The target is an EthD domain-containing protein from the leotiomyceta group of fungi. The site in play combines a helical surface, a loop and a beta strand, and the binder is a nanobody.

Target sequence: MPAGSSSVIYPKGSNFNMDYYLNTHMPLAYKSWNQYGLKSWSVVQFPSDAEYCVQAILEWDTEESCQKALQSAETSTVMGDVKNFSDKSPTFLAGKVVGSS

Starting nanobody: EVQLLESGGGEVQPGGSLRLSCAASGFTGPILWMSWYRQAPGKQREWVSTISYAGFTEYAESVKGRFTISRDNAKNTLYLQMSSLRAEDTAVYYCAKLRYIGSRPESDVDSWGQGTLVTVKP

A model of the two together, with the target as the first chain:
């Protein structure tokens, strides 16, 4: 059963609070979703002229793990927190890992 | 199974206002993206507005400034406040739940409501 991966991508021009994101939001997401198979997260900050400013990369036990997490009651808390660090909505993409090193 | 039920349609004079509601049931967890679409007689269904769970909104250019989308997450209810209505706004209005967070193609609509008719008299 292949691992899952997801990306949460914030558009250029977001008034984005990176300190809150790293120190409050991502730990909240991990605490909320670890029970559903979230293994790890990482955050990429892009140059200021990129089309996107921030990407979170999430690694899951499986693609189904991610889907169960998104359907959970805990997801209300995670998604409700977005306005505390971003003034723009993210894009959320999820899939299965079909190759790696 | 997710069920979406629209209400609040009716007849109105140009310049008038209506408020549409969409009650959602039969789902597990939060509905992360909800949208309004509309279909005028003889035309293709078109996107009107989208709201995220956190309350971020987007609008089609034709309705920007006149329509306001909102939601009540505790009641799982979506609203569309329509103001300054024009004859061109006459359509069946559909509530929609999207399959993926952040995806907007119409092919990604997971569930449609039955629709509620809005008629703006000439």
């Amino acid at each position: 059963m292949p691992a899952g991966s997801s990306s949460v991508i914030y558009p250029k021009g977001s008034n984005f609070n990176m300190d809150y994101y790293l120190n409050t939001h991502m730990p909240l997401a991990y605490k909320s979703w670890n029970q559903y198979g979230l293994k790890s997260w990482s955050v990429v900050q892009f140059p200021s002229d990129a089309e996107y400013c921030v990407q979170a990369i999430l690694e899951w036990d499986t693609e189904e793990s991610c889907q169960k997490a998104l359907q959970s009651a805990e997801t209300s808390t995670v998604m409700g927190d977005v306005k505390n660090f971003s003034d723009k909505s993210p894009t959320f993409l999820a899939g299965k890992v079909v190759g790696s090193s | 199974e997710v069920q979406l039920l629209e209400s609040g349609g009716g007849e109105v004079q140009p310049g008038g206002s209506l408020r549409l509601s969409c009650a959602a049931s039969g789902f597990t967890g939060p509905i992360l993206w909800m949208s309004w679409y509309r279909q005028a007689p003889g035309k293709q269904r078109e996107w009107v507005s989208t709201i995220s769970y956190a309350g971020f909104t987007e609008y089609a250019e034709s309705v920007k400034g006149r329509f306001t989308i909102s939601r009540d997450n505790a009641k799982n209810t979506l609203y569309l406040q329509m103001s300054s209505l024009r004859a061109e706004d006459t359509a069946v209005y559909y509530c929609a739940k999207l399959r993926y967070i952040g995806s907007r193609p119409e092919s990604d609509v997971d569930s449609w409501g039955q629709g509620t008719l809005v008629t703006v008299k000439p």

Numbering runs sequentially along each chain, without an antibody scheme. Initially, the nanobody's CDR1 loop lies against target Gln71, Thr75 and Met79, CDR2 reaches from Ser76 to Ser89, and CDR3 meets Phe92 on the strand.

None of these binders has been made or tested; all structures and binding effects are predictions. Each round mutates the running best, which is replaced only when a variant does better.

What does tyrosine 53 to leucine do? This CDR2 tyrosine hydrogen-bonds to target Ser76 and rests against both Ser76 and Met79.

Result: Computed binding goes down, and no reliable pose emerges. Leucine lacks the ring and hydroxyl, which the starting arrangement may depend on.

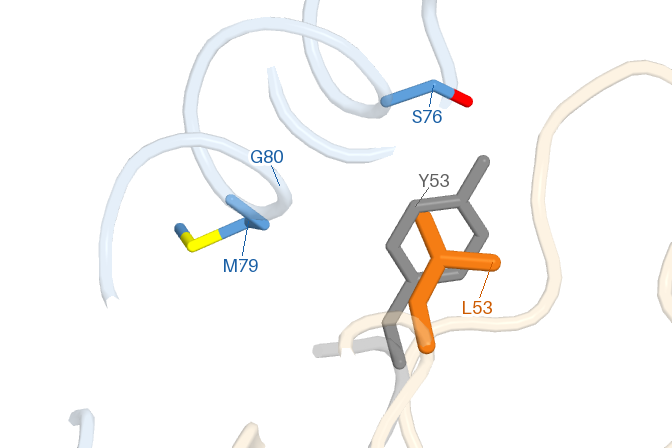
Tyrosine 53 to leucine beside target Ser76 and Met79, with the old side chain gray, the new one orange and target residues blue. Dashes in these pictures mark polar contacts in a single prediction; the text counts only contacts that most of the models share.

How about threonine 28 to alanine, glycine 55 to arginine, isoleucine 101 to leucine and glycine 102 to isoleucine? Binder Ile101 sits against target Phe92, while positions 28, 55 and 102 graze target Gln71, Lys83 and Thr91, respectively.

Result: The modelled interface deteriorates, leaving the binder's placement uncertain. Arginine near target Lys83 could cause charge repulsion, but its effect is not isolated.

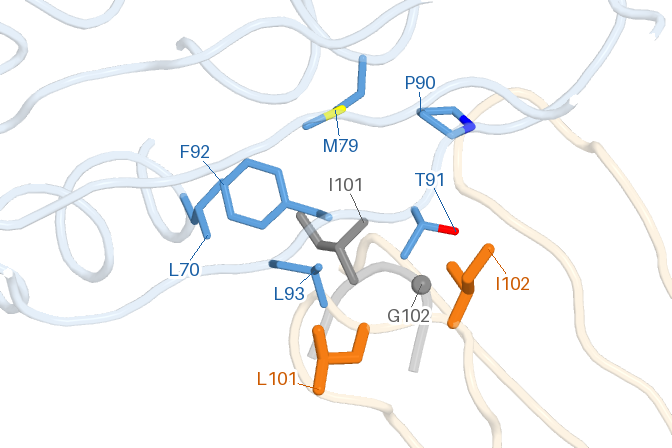
Isoleucine 101 to leucine and glycine 102 to isoleucine, near target Thr91 and Phe92.

What if isoleucine 101 to leucine comes with alanine 54 to aspartate, glycine 102 to asparagine and serine 103 to proline? Binder Ala54 touches target Lys83 and makes a backbone hydrogen bond to it. In CDR3, Ile101 and Gly102 face the strand, and Ser103 has no steady partner.

Result: Computed binding drops. With no dependable pose, contacts cannot say which mutation is responsible.

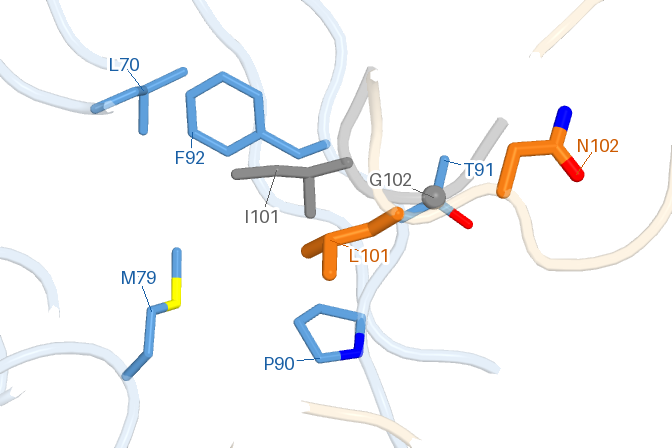
Isoleucine 101 to leucine and glycine 102 to asparagine, near target Pro90, Thr91 and Phe92.

Does proline 30 to alanine make a difference? This CDR1 proline leans on target Thr75.

Result: The modelled interface deteriorates, and the pose is unresolved. Proline restricts the backbone, so alanine may loosen the loop as well as offer less surface.

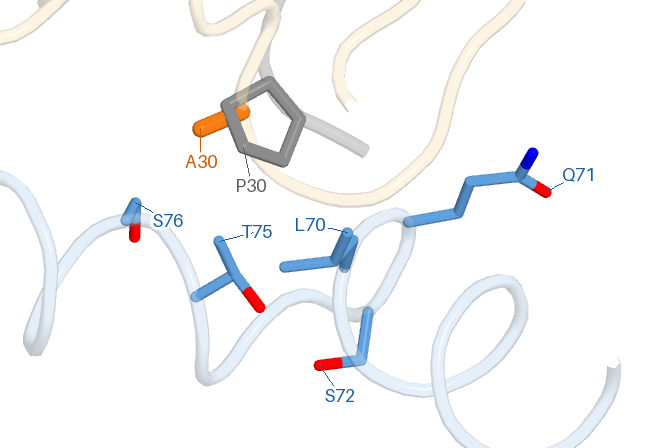
Proline 30 to alanine, beside target Gln71, Ser72 and Thr75.

What follows from glycine 29 to threonine, tryptophan 33 to glutamine, tyrosine 53 to histidine and isoleucine 101 to tryptophan? Binder Gly29 shares a backbone hydrogen bond with target Gln71, and Trp33 brushes target Ser89 and Pro90. Tyr53 covers target Ser76 and Met79, and Ile101 meets target Phe92.

Result: Computed binding goes down sharply, with no trustworthy pose. Disturbing all three loops may remove too many supports at once.

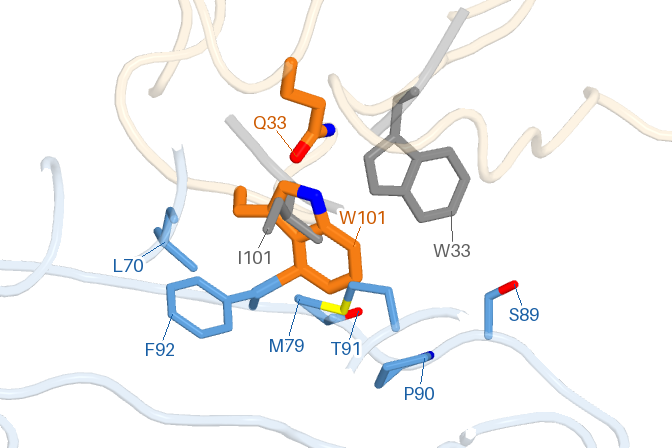
Isoleucine 101 to tryptophan and tryptophan 33 to glutamine, near target Ser89, Pro90 and Phe92.

And leucine 98 to proline? This CDR3 leucine makes no lasting target contact.

Result: The modelled interface deteriorates, so the starting nanobody remains the running best. The pose is uncertain, and direct contacts offer no explanation.

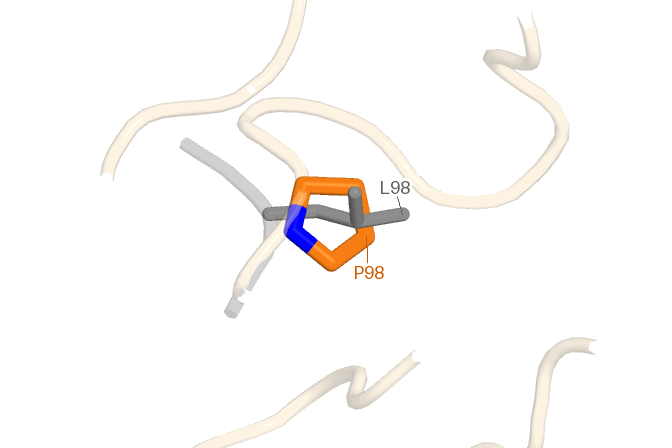
Leucine 98 to proline, with no target residue close enough to draw.

What happens with serine 52 to leucine, glycine 55 to aspartate, glycine 102 to asparagine and aspartate 108 to serine? The first three positions lightly touch target Ser89, Lys83 and Thr91, respectively, and the fourth has no steady contact.

Result: The modelled interface improves, and all four mutations enter the running best. Binder Asn102 pairs backbone to backbone with target Phe92 and hydrogen-bonds to the backbone of Ala94. Engaging the strand plausibly helps, though no mutation is tested alone. Elsewhere, binder Pro30 gains target Gln71, Ala54 gains target Gly80, and Tyr53 trades its Ser76 contacts for target Pro90.

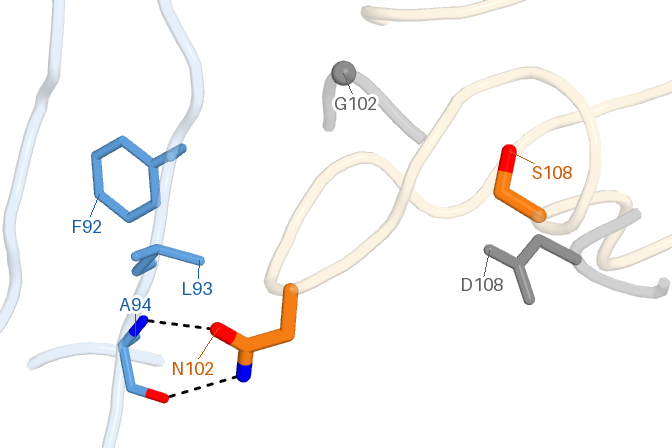
Glycine 102 to asparagine and aspartate 108 to serine, with target Phe92 and Ala94 and the old binder overlaid on the new pose.

What about asparagine 102 to isoleucine? The asparagine makes those hydrogen bonds to target Phe92 and Ala94.

Result: Computed binding falls steeply, and no clear pose remains. Isoleucine's branched, nonpolar side chain cannot hydrogen-bond, which probably makes it a poor partner for exposed target backbone.

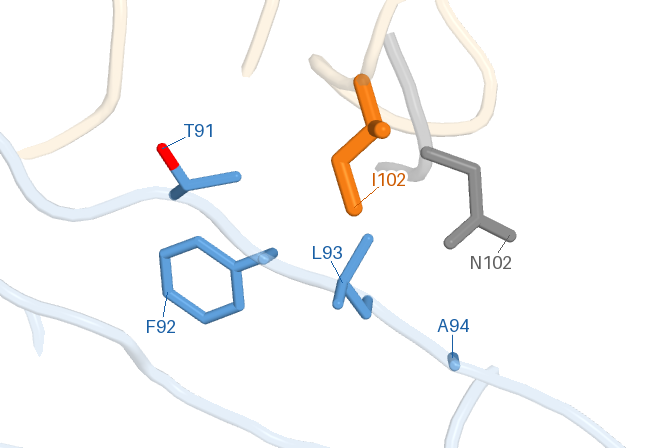
Asparagine 102 to isoleucine, beside target Thr91 through Ala94.

How do glycine 29 to aspartate, leucine 32 to valine, alanine 54 to leucine and aspartate 55 to isoleucine fare? In CDR1, Gly29 skims target Gln71, and Leu32 skims target Thr75 and Met79. In CDR2, Ala54 nestles against target Gly80 and Lys83, and Asp55 just reaches that lysine.

Result: The modelled interface deteriorates badly, without a settled pose. Crowding at position 54 and lost charge at 55 are possible contributors.

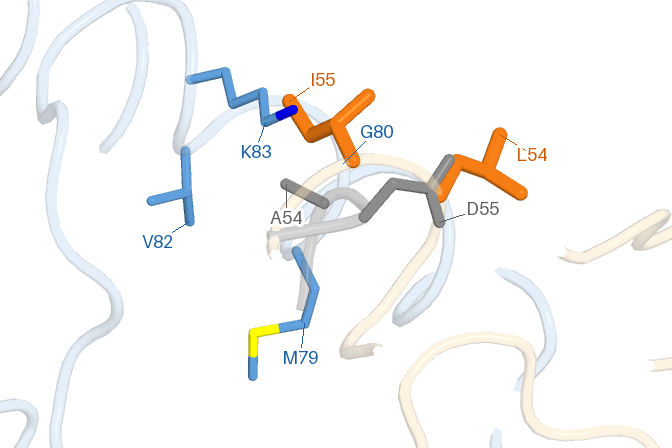
Alanine 54 to leucine and aspartate 55 to isoleucine, overlaid on the earlier pose near target Gly80 and Lys83.

What comes of combining tyrosine 53 to leucine, alanine 54 to glutamate and leucine 98 to proline? Binder Tyr53 now touches target Met79 and Pro90, Ala54 lies against target Gly80 and Lys83, and Leu98 has no regular partner.

Result: Computed binding goes up substantially, making this the running best. The pose shifts, so that binder Leu52 joins Leu53 on target Met79 and Leu32 settles onto target Thr75 and Ser76. Binder Pro30 loses its packing against target Gln71, as does Ile101 against Leu70 and Phe92. Neither Glu54 nor Pro98 steadily touches the target.

Gathering leucines around a flexible, hydrophobic methionine may explain the gain. Two of these mutations were unfavorable alone in the starting nanobody, so their effects appear to depend on the surrounding sequence and pose.

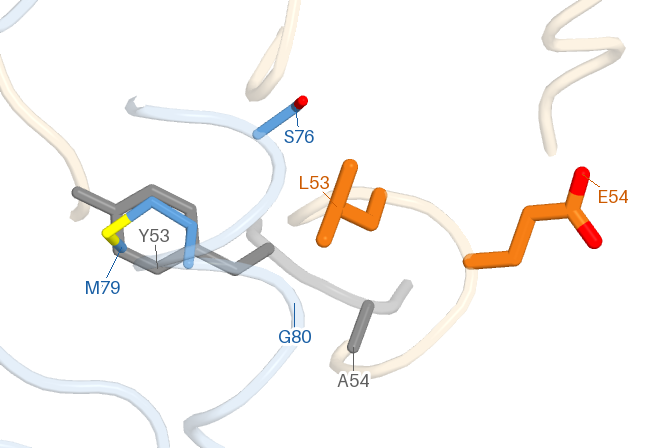
Tyrosine 53 to leucine and alanine 54 to glutamate, near target Met79 and Gly80, with the old binder overlaid on the new pose.

Where do leucine 53 to tyrosine, aspartate 55 to glycine, isoleucine 101 to tryptophan and asparagine 102 to glycine lead? In the shifted pose, binder Leu53 touches target Met79, and Asp55 forms a salt bridge with target Lys83. Ile101 now supplies the backbone bond to target Phe92, while Asn102 hydrogen-bonds to target Ser89 and the Pro90 backbone.

Result: Computed binding drops a long way, and the pose is undetermined. The glycines remove side chains that made polar links, a likely part of the cost.

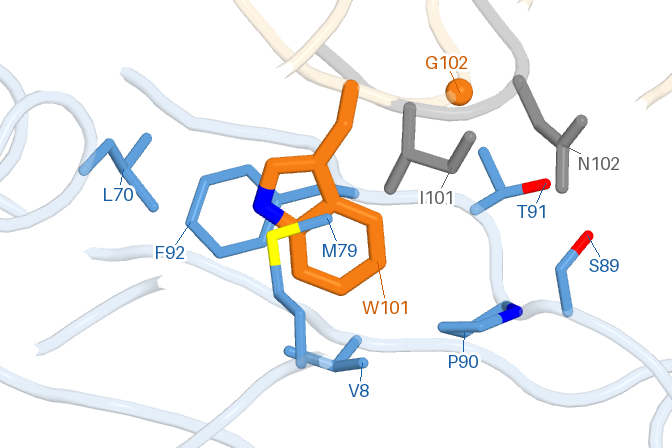
Isoleucine 101 to tryptophan and asparagine 102 to glycine, near target Ser89, Pro90 and Phe92.

What is the effect of phenylalanine 56 to asparagine? This CDR2 ring lies between helix and loop, against target Val82, Lys83, Asp87, Lys88 and Ser89.

Result: The modelled interface deteriorates severely, with no reliable placement. A small amide probably cannot replace a broad ring against valine and the hydrocarbon stems of lysines.

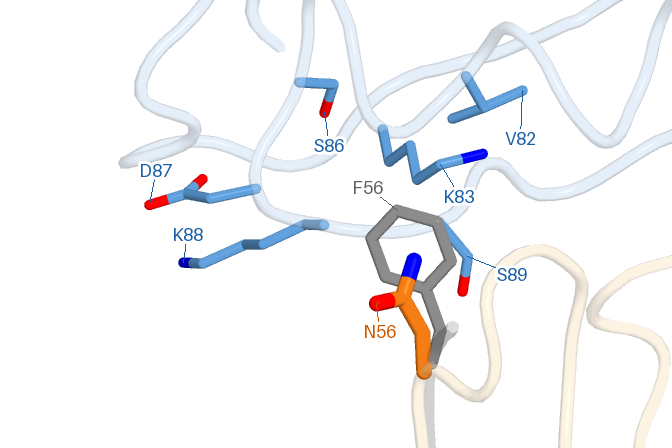
Phenylalanine 56 to asparagine, overlaid on the earlier pose near target Val82, Lys83 and Lys88.

How does the binder respond to leucine 32 to tyrosine, aspartate 55 to tryptophan, tyrosine 100 to leucine and isoleucine 101 to glutamate? Leu32 covers target Thr75, Ser76 and Met79, while Asp55 and Ile101 bond to target Lys83 and Phe92. Tyr100 hydrogen-bonds to target Gln67 and contacts Leu70, Phe92 and Ala94.

Result: Computed binding goes down heavily. Binder Tyr32 adds a hydrogen bond to the target's Ser72 backbone, and Trp55 rests on target Gly80 and Lys83 without the salt bridge. Leu100 retains only target Leu70, Glu101 merely grazes the strand, and Asn102 loses packing there. The losses seem to outweigh the additions.

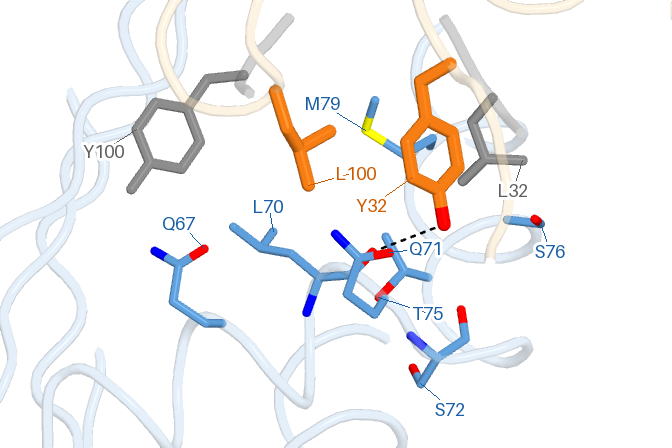
Leucine 32 to tyrosine and tyrosine 100 to leucine, near target Gln67, Leu70, Ser72 and Met79.

What about leucine 53 to phenylalanine, proline 98 to alanine, tyrosine 100 to phenylalanine and isoleucine 101 to leucine? Binder Leu53 contacts target Met79, Tyr100 and Ile101 bond to target Gln67 and Phe92, and Pro98 has no steady contact.

Result: The modelled interface deteriorates. In a shifted pose, binder Phe53 spans target Ser76, Met79 and Gly80, Phe100 meets target Met79 and Phe92, and Leu101 touches target Leu70 and Phe92. Binder Asn102 regains its earlier strand bonds, but the Gln67 hydrogen bond and Lys83 salt bridge disappear, perhaps costing more than the new contacts return.

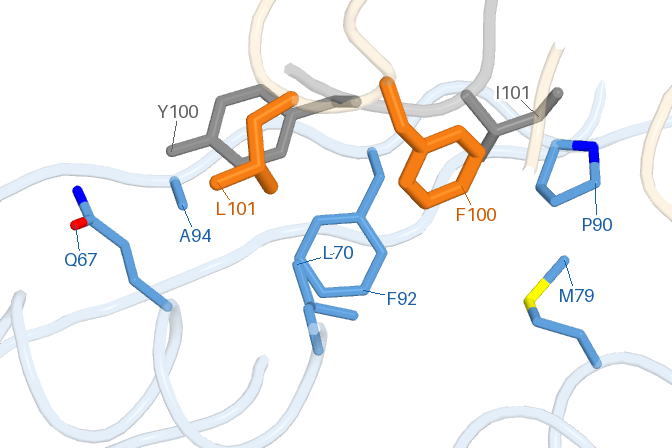
Tyrosine 100 to phenylalanine and isoleucine 101 to leucine, near target Gln67, Leu70 and Phe92.

What do leucine 53 to valine, aspartate 55 to arginine, phenylalanine 56 to proline and arginine 99 to tyrosine bring? The three CDR2 residues cover target Met79, Lys83 and the adjoining loop, while Arg99 brushes target Gln67.

Result: There is a large fall in computed binding, and no convincing pose. Losing the ring at 56 could suffice, and a positive charge facing target Lys83 may add to it.

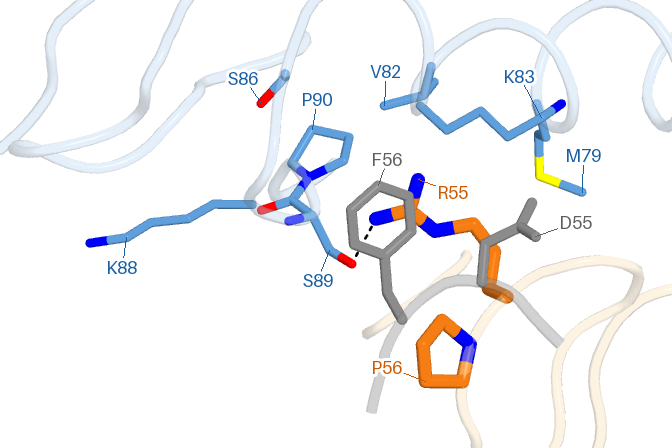
Phenylalanine 56 to proline and aspartate 55 to arginine, near target Val82, Lys83 and Lys88.

What if leucine 52, leucine 53 and tyrosine 100 all change to phenylalanine? Both leucines touch target Met79, and the tyrosine links target Gln67 with Leu70, Phe92 and Ala94.

Result: The modelled interface deteriorates greatly. Both CDR2 rings keep target Met79 and reach further residues, but the pose moves and Phe100 touches only target Gln67. The salt bridge and binder Ile101's backbone bond are lost. Extra bulk or the missing hydroxyl may pull these partners out of alignment.

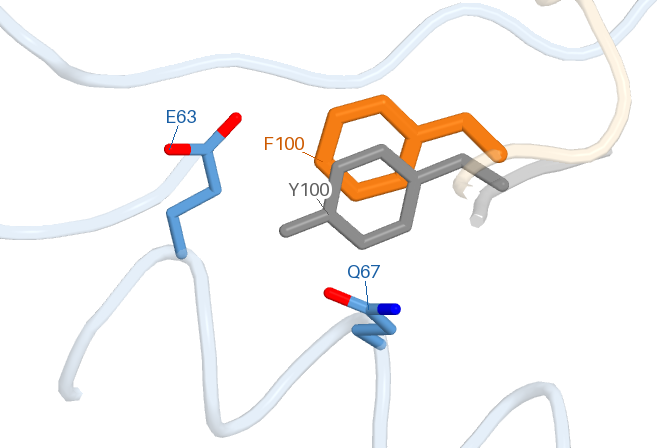
Tyrosine 100 to phenylalanine, near target Glu63 and Gln67, with the old binder overlaid on the new pose.

How does isoleucine 101 to leucine fare alone? The isoleucine's backbone hydrogen-bonds to that of target Phe92.

Result: Computed binding goes up, and the mutation joins the running best. Leu101 keeps the bond and adds contact with target Pro90, while binder Trp33 gains target Met79. Moving the side-chain branch away from the backbone probably eases the fit. Earlier rounds containing this mutation lost ground, but each carried other changes.

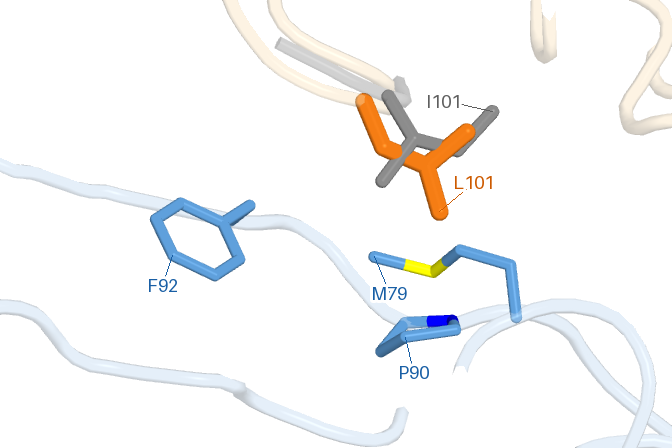
Isoleucine 101 to leucine, beside target Met79, Pro90 and Phe92.

What happens with leucine 32 to histidine, phenylalanine 56 to serine and asparagine 102 to leucine? Binder Leu32 lies on target Thr75, Ser76 and Met79, Phe56 fills the helix-loop junction, and Asn102 hydrogen-bonds to target Ser89 and Pro90.

Result: The modelled interface deteriorates sharply, leaving no credible pose. Two hydrophobic contacts turn polar and a hydrogen-bonding side chain turns nonpolar, so any of the three could contribute.

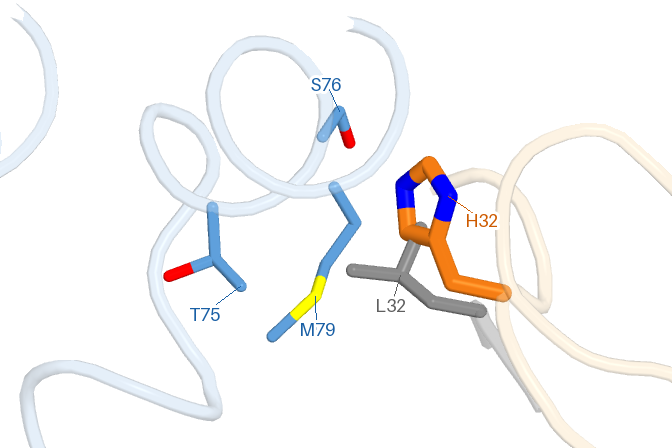
Leucine 32 to histidine, overlaid on the earlier pose near target Thr75, Ser76 and Met79.

The best design overall carries Leu52, Leu53, Glu54, Asp55, Pro98, Leu101, Asn102 and Ser108. Its computed binding is far above that of the starting nanobody, and its interface is predicted with confidence.

Final nanobody: EVQLLESGGGEVQPGGSLRLSCAASGFTGPILWMSWYRQAPGKQREWVSTILLEDFTEYAESVKGRFTISRDNAKNTLYLQMSSLRAEDTAVYYCAKPRYLNSRPESSVDSWGQGTLVTVKP

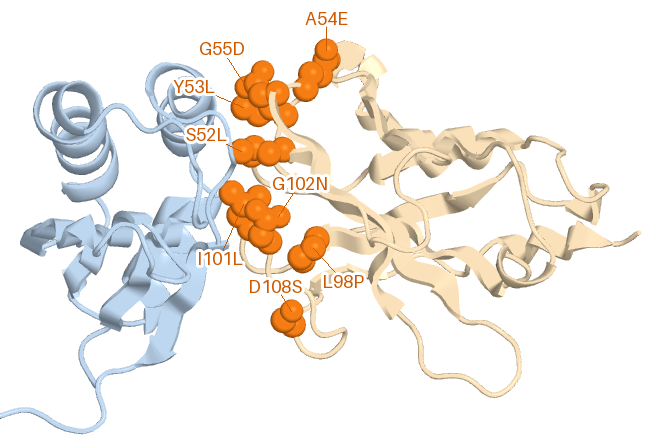
The final complex, with the target pale blue, the binder pale orange and side chains that differ from the start as orange spheres.

On the target's helical surface, the predictions favor a hydrophobic cluster around Met79, built from binder Leu32, Trp33, Leu52 and Leu53, with Pro30 resting on target Ser72 and Ala73. At the helix-loop junction, they favor phenylalanine at binder position 56, beside an aspartate at 55 that pairs with target Lys83. In CDR3, they favor tyrosine at 100 to reach target Gln67, leucine at 101 to touch target Pro90 while bonding to the Phe92 backbone, and asparagine at 102 to hydrogen-bond with target Ser89 and Pro90.

Single mutations support the choices at 30, 56, 101 and 102, while the others rest on contacts and combined changes. The predictions argue against small replacements for Phe56 and nonpolar ones for Asn102. More tentatively, they disfavor removing the charge at 55 or the hydroxyl at 100, and adding aromatic bulk around target Met79 when it comes at the expense of the polar links.